Side-chain recognition between a minibinder and a MerR-type protein

The target is an HTH merR-type domain-containing protein, with this sequence: MKISEVARLTGLAPSAIRYYEQQDMFSPGQVERTSNGYRNYTTGALRRLELLQAGRDAGFTLAEMKNRMRDWDTLPDEKRAEILKTQLDVIDEKIERLSESRRQVHESLQTLQERLGSTGQ

The starting design is a 69-residue minibinder, with this sequence: QRRELRRAFRRLVEKLPRLLQEFRALYGSAGSGSSSSASAELRALRQELASLLFDALFFMEELEDDDDQ

The predicted pose of the binder on its target:
Amino acid sequence: MKISEVARLTGLAPSAIRYYEQQDMFSPGQVERTSNGYRNYTTGALRRLELLQAGRDAGFTLAEMKNRMRDWDTLPDEKRAEILKTQLDVIDEKIERLSESRRQVHESLQTLQERLGSTGQ
Amino acid sequence: QRRELRRAFRRLVEKLPRLLQEFRALYGSAGSGSSSSASAELRALRQELASLLFDALFFMEELEDDDDQ
Repeated sequence: MKISEVARLTGLAPSAIRYYEQQDMFSPGQVERTSNGYRNYTTGALRRLELLQAGRDAGFTLAEMKNRMRDWDTLPDEKRAEILKTQLDVIDEKIERLSESRRQVHESLQTLQERLGSTGQ
Repeated sequence: QRRELRRAFRRLVEKLPRLLQEFRALYGSAGSGSSSSASAELRALRQELASLLFDALFFMEELEDDDDQ
């Protein structure tokens, strides 16, 4: 697909997409050249752009993202599975903590709404 | 084992962004102006979750390369 379509689907400006390409953030086969010399962005490119967005949201520089991906690529599958399983357990704990916090805020909002309704009458 | 990990990470990839958005919307409306310590803790947790989303997306990218889809 063309860069304008990729930009629409991802919400990224075309200049940002080209900047990522310029910084070698795509893997071989994710962005191809047509016979006319135009760029063809694959579905792999779309998934990579989603990955890059998550890294930016996490506060990673482009160099930090490359290092992290490279570090993953150097590990045997057994090690990667072990690390991810450990990370999943940590995430599950954090999700439970966030869900409890969300419930407490929701209950506080309900109480506040009841008081405002009472006060108004 | 690898299939189980893929399924678990797909579930998290689908769930985490929505959960982060829900907490931001709800917490901001109820807790704005309360404590700067709570705001810093929430920001740090959002960054941790985004970091984990990055790792999960990268691993899912590799798993899809192995599968003939």

All structures and effects on binding described here are computed, not measured.

The binder lays two helices against a mostly helical site. Along its first helix, A8, F9, L12 and L16 meet a nonpolar strip of target L84, L88, I91 and I95, while E22, F23 and L26 gather around target R102. On its second helix, F54 and F58 settle among target residues that include L51 and M69, and F59 rests against target L84. Salt bridges accompany this packing, among them those from binder E22, E41, E48, D55 and E61 to target R102, R97, K94, R68 and R48, respectively. Every edit is to the binder, and each variant is made from the current lead, initially the starting design.

1. E41L/F58Y leaves predicted binding about the same. Leucine at binder position 41 gives up the salt bridge to target R97. The tyrosine keeps the ring contacts with target L51, M69 and W72 and adds a hydrogen bond to target D73. The two effects may cancel, or both may be small. The starting design remains the current lead.

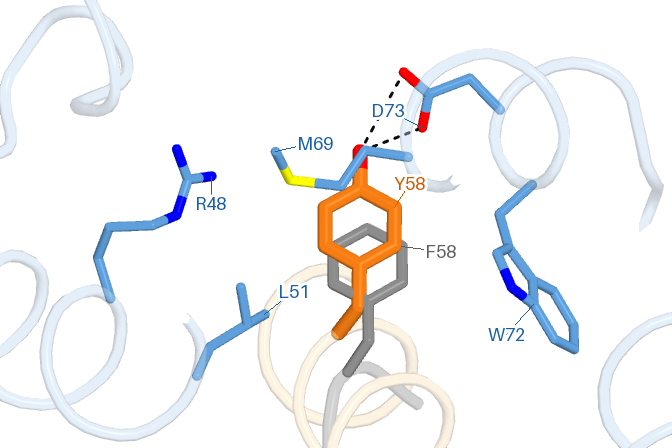
F58Y, with the old side chain in gray, the new one in orange and target R48, L51, M69, W72 and D73 in blue. In every panel, a dashed line is a polar contact in that particular model; only those that persist from model to model count as bonds in the text.

2. E48W has no appreciable effect on predicted binding. The glutamate's salt bridge to target K94 gives way to an indole that lies against target V90, I91 and K94, with a hydrogen bond to target Q87. The broader contact seems only to repay the lost charge pair, and the edit is not kept.

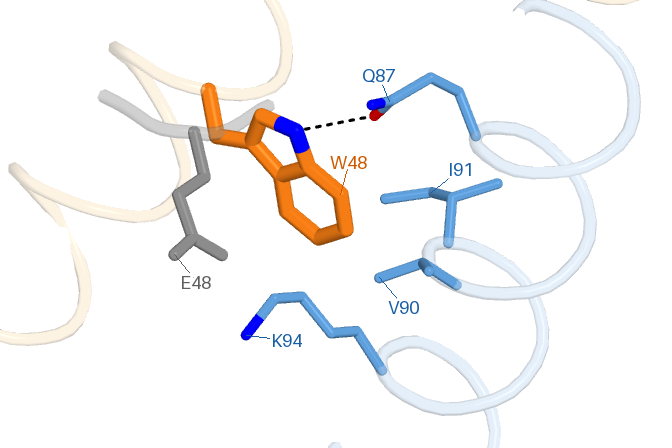
E48W beside target Q87, V90, I91 and K94.

3. With F9I/E64D, the predicted effect is neutral. Isoleucine still reaches target L84 but no longer L88, and the shorter acid at binder position 64 loses its salt bridge to target R47. Neither lost contact appears essential here. The current lead is unchanged.

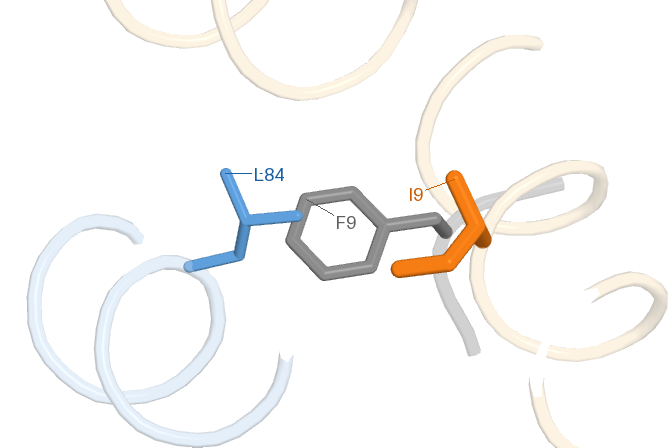
F9I near target L84, with the old binder laid onto the new pose.

4. F9E/L16I/F58Q is predicted to weaken binding. Binder F9 originally meets target L84 and L88, binder L16 meets target I95, and binder F58 meets target L51, M69 and W72. The variant cannot be placed reliably, so its contacts are unknown. Putting polar groups on two hydrophobic patches is a plausible cause, but no single edit can be blamed, and none is kept.

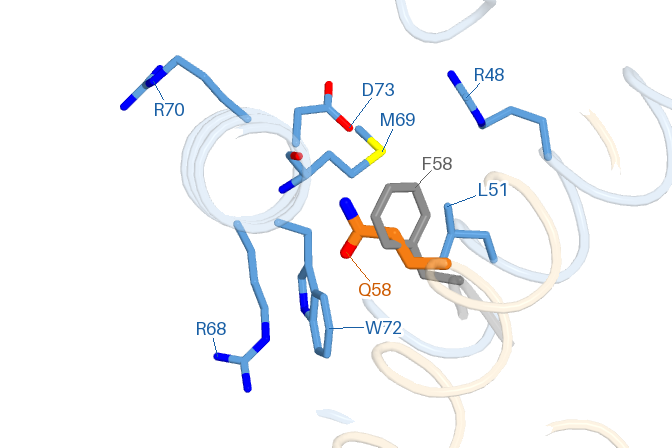
F58Q among target residues including L51, M69 and W72.

5. A38L/E41R/M60Q is predicted to improve binding. Where the alanine has no lasting contact, binder L38 reaches target V105 and L109. Binder position 41 exchanges its salt bridge to target R97 for a hydrogen bond to target Q104 and contact with V105, while binder Q60 only grazes target R47. Better coverage of the nonpolar patch around target V105 may explain the gain, although the edits are not separated. This variant becomes the current lead.

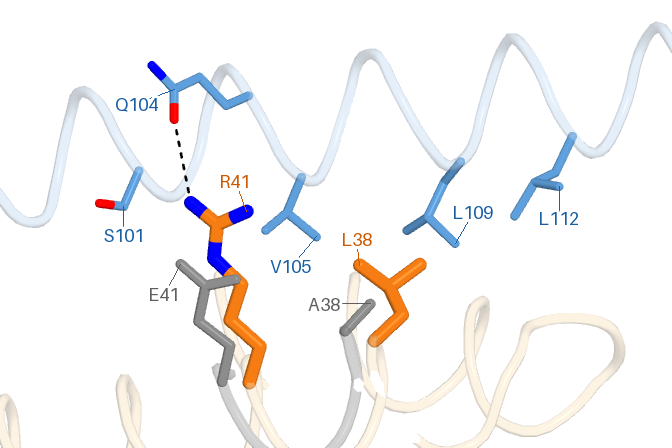
E41R and A38L with target S101, Q104, V105, L109 and L112, the old binder superimposed on the new pose.

6. E22F is a far poorer predicted binder. In the current lead, the glutamate lies along target R102 and pairs with its charge; with phenylalanine, no dependable binding arrangement emerges. The lost salt bridge, a bulky ring in a polar setting, or both could be responsible. The edit is dropped.

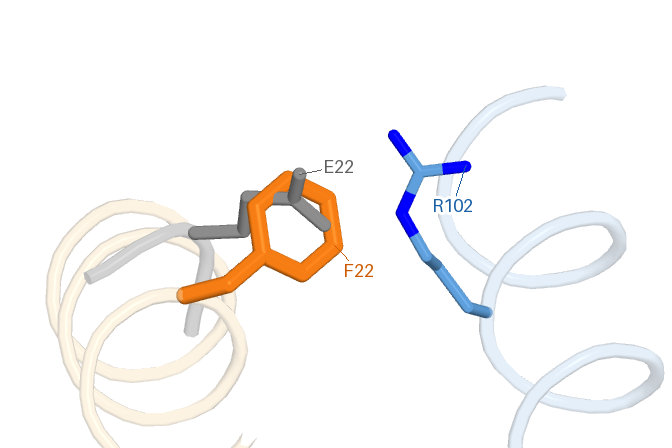
E22F next to target R102.

7. F59W is predicted to impair binding. The phenylalanine now sits among target W72, I83, L84, Q87 and I91, whereas the tryptophan meets target W72, R80, A81 and L84. The binder shifts, so that its A8 and F9 leave target L88 and its L12 leaves target I91. The larger ring seems to be accommodated at the expense of the first helix, and F59 stays.

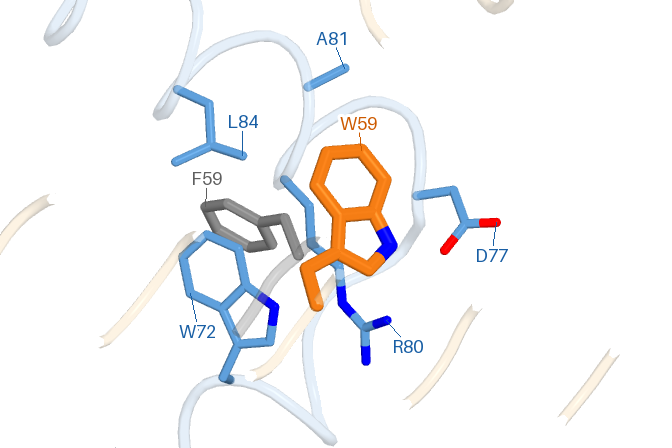
F59W with target W72, D77, R80, A81 and L84, the old binder overlaid on the new pose.

8. For F9W/L49I, the predicted effect is strongly negative. Binder W9 keeps target L84 but loses L88, and binder I49 leaves target L98 and merely brushes I91. The pose moves, separating binder F23 from target R102 and binder L26 from target H106 and L109. New contacts elsewhere apparently fail to compensate. Either edit could drive the shift, and both are discarded.

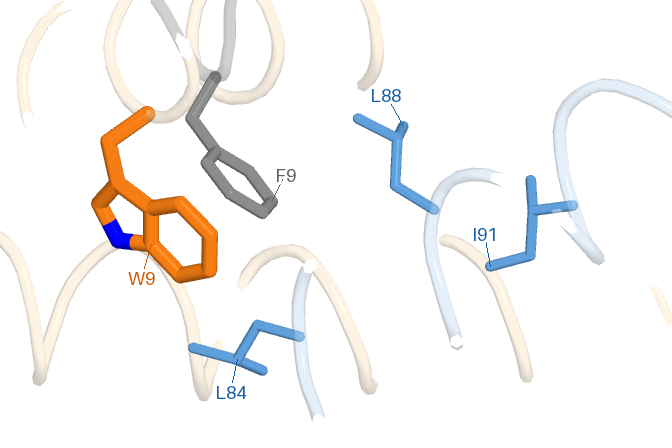
F9W beside target L84, L88 and I91.

9. F9N/E22R is predicted to bind about as well as the current lead. The asparagine retains only a glancing contact with target L84, and the arginine does not engage target R102. As the pose shifts, binder R2 pairs with target D77 and binder L12 finds target L84, which may offset the losses. The salt bridge to target R102 is thus dispensable in this setting, so its loss may not fully explain variant 6. Neither edit is carried forward.

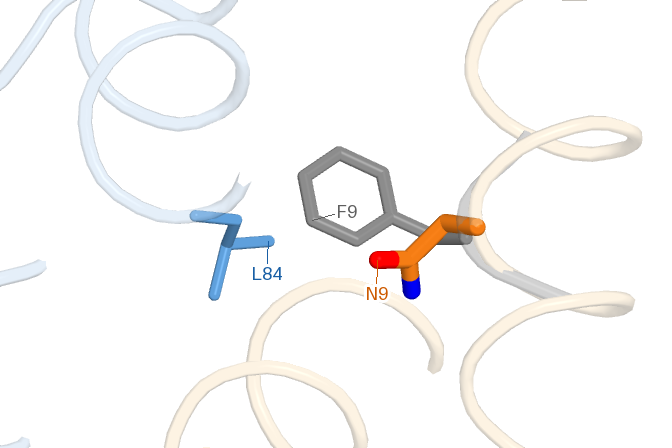
F9N near target L84, with the old binder superimposed on the new pose.

10. R41Y is predicted to strengthen binding. Tyrosine keeps the contact with target V105 and gives up the arginine's hydrogen bond to target Q104, while binder L38 slips away from target V105 and L109. The contacts alone do not explain the gain, though a rigid ring may cover the valine better than a flexible, charged chain does. Y41 joins the current lead.

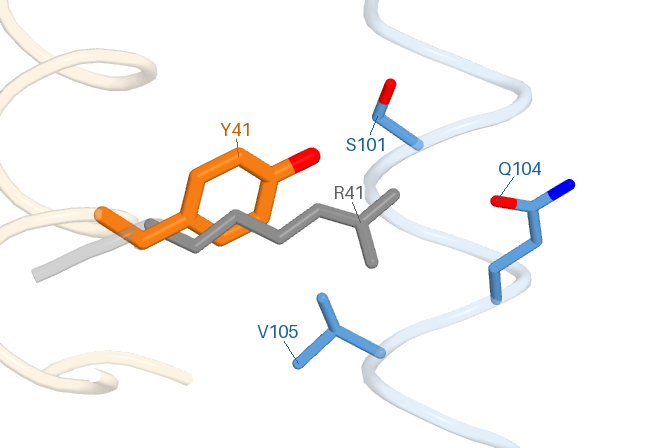
R41Y with target S101, Q104 and V105.

11. L19F/E48Q/E61M is predicted to impair binding severely. The edits enlarge a residue at the fringe of target I95 and S99 and remove the acids that pair with target R97 and R48. No trustworthy pose is found. Losing charge complementarity at separate points along the second helix is a reasonable explanation, but crowding by binder F19 cannot be excluded. The current lead stands.

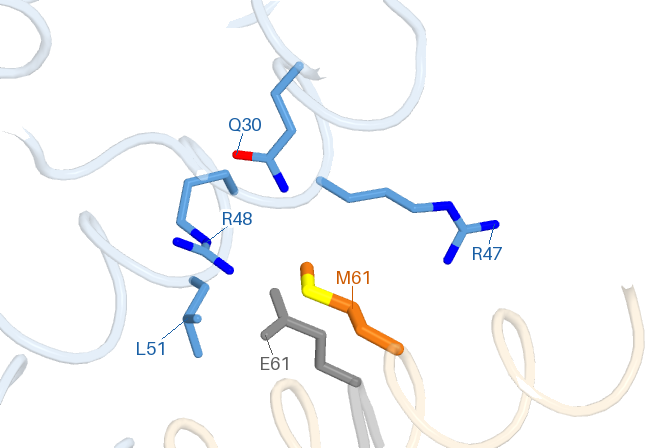
E61M near target Q30, R47, R48 and L51.

12. S29Q/L42I is a better predicted binder. Unlike the serine, binder Q29 just reaches target H106, L109 and Q113, and binder I42 maintains the leucine's contact with target V105. Nearby, binder L38 regains target V105 and L109. The pair may tighten the fit at this end of the target helix, though their separate shares are unknown. Both edits are carried forward.

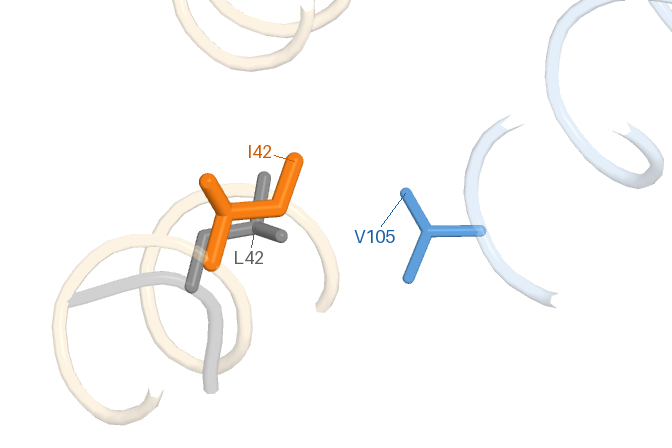
L42I beside target V105.

13. The predicted effect of L12K is negative. Lysine still lies against target L88 and I91 and adds a salt bridge to target D92, while binder E62 loses its pairing with target R80. The new charge pair probably does not repay the cost of replacing leucine with a charged residue on a hydrophobic strip. The binder keeps L12.

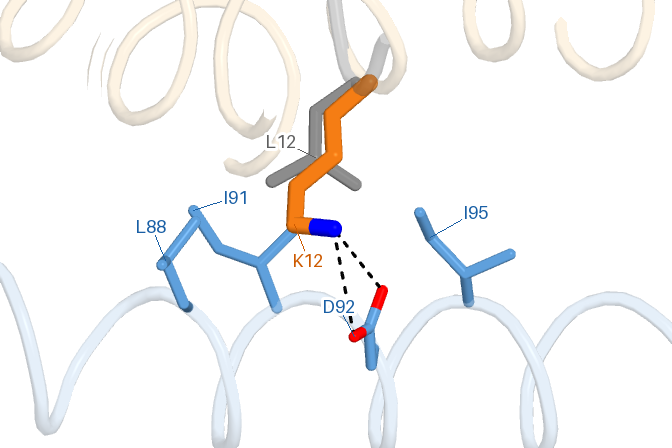
L12K with target L88, I91, D92 and I95.

14. F59W, now made in the current lead from variant 12, is predicted to weaken binding greatly. The tryptophan touches the same target residues as the phenylalanine, W72, I83, L84 and Q87, and binder L5 loses target L84. So modest a change in contacts does not account for the size of the effect. Together with variant 7, however, the result suggests that an indole fits this site poorly. The edit is again set aside.

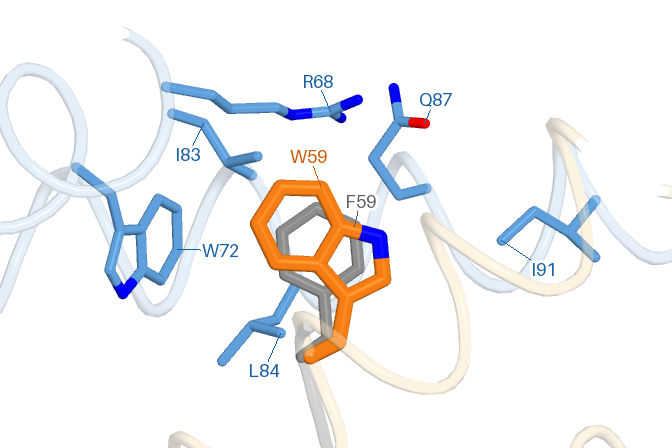
F59W among target R68, W72, I83, L84, Q87 and I91.

15. L12K/E22F/G33A is a poorer predicted binder. Binder K12 pairs with target D92 but leaves L88, and binder F22 rests on target R102 without a salt bridge. In the binder's loop, A33 makes a new contact with target L112. Since L12K and E22F are each unfavorable alone, they likely account for the decline, and the value of G33A remains open. None is retained.

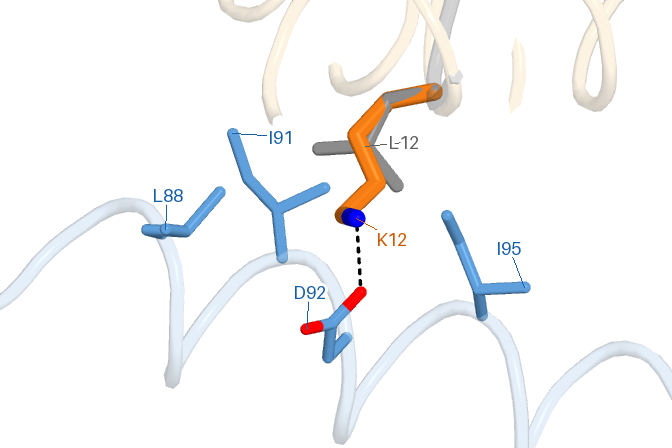
L12K near target L88, I91, D92 and I95.

16. L16Q is predicted to weaken binding sharply. Leucine sits against target I95, and with glutamine in its place the binder has no reliably modelled position. The side chains are of similar size, which points to polarity as the problem: an amide is a poor partner for an aliphatic surface. L16 stays in the binder.

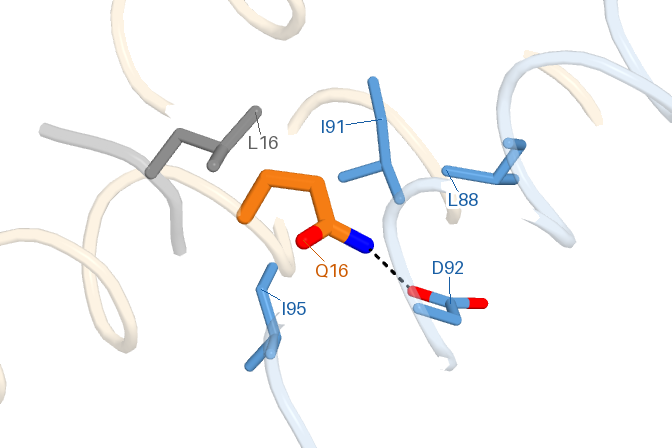
L16Q with target L88, I91, D92 and I95.

17. For L49V, the predicted effect is positive. The smaller valine keeps contact with target L98, and binder F23 now reaches that leucine too, although binder L38 loses target V105 and binder Q47 loses target A58. Trimming the side chain may let both binder helices close around target L98. This variant becomes the current lead.

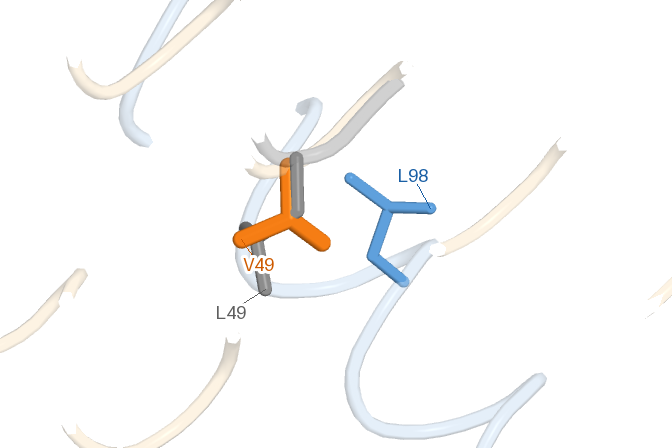
L49V beside target L98.

The best design overall is variant 17, which differs from the start by S29Q/A38L/E41Y/L42I/L49V/M60Q. It is a far better predicted binder than the starting design, and its interface is modelled with confidence.

Its sequence is: QRRELRRAFRRLVEKLPRLLQEFRALYGQAGSGSSSSLSAYIRALRQEVASLLFDALFFQEELEDDDDQ

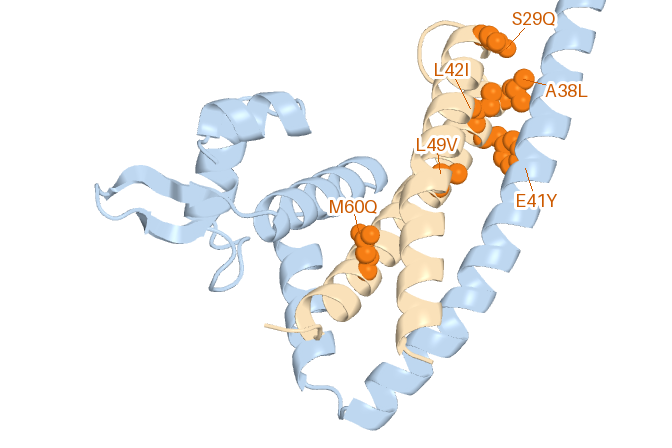
The whole final complex, with the target in pale blue, the binder in pale orange and the side chains that differ from the start as orange spheres.

Against this target, the predictions favor well-fitted nonpolar coverage of the helix running from target L84 to L109. Leucines at binder positions 12 and 16 suit target L88, I91 and I95, and a compact valine at binder 49 shares target L98 with binder F23. Around target V105 and L109, the favored binder residues are L26, L38, Y41 and I42, of which only the tyrosine is supported by an isolated edit. At binder 59, phenylalanine is preferred to tryptophan.

The favored design also keeps binder F54 and F58 near target L51, and salt bridges from binder E22, E48, D55 and E61 to target arginines. The evidence here is less direct: binder F54 and D55 are never varied, and positions 9, 22, 48 and 58 each accept a substitution in some setting without a net predicted loss.

The predictions disfavor lysine at binder 12, glutamine at 16, phenylalanine at 22 and tryptophan at 59, as well as the combinations F9E/L16I/F58Q, F9W/L49I and L19F/E48Q/E61M. On this surface, they reward matching the size and polarity of each site more consistently than adding bulk or another salt bridge.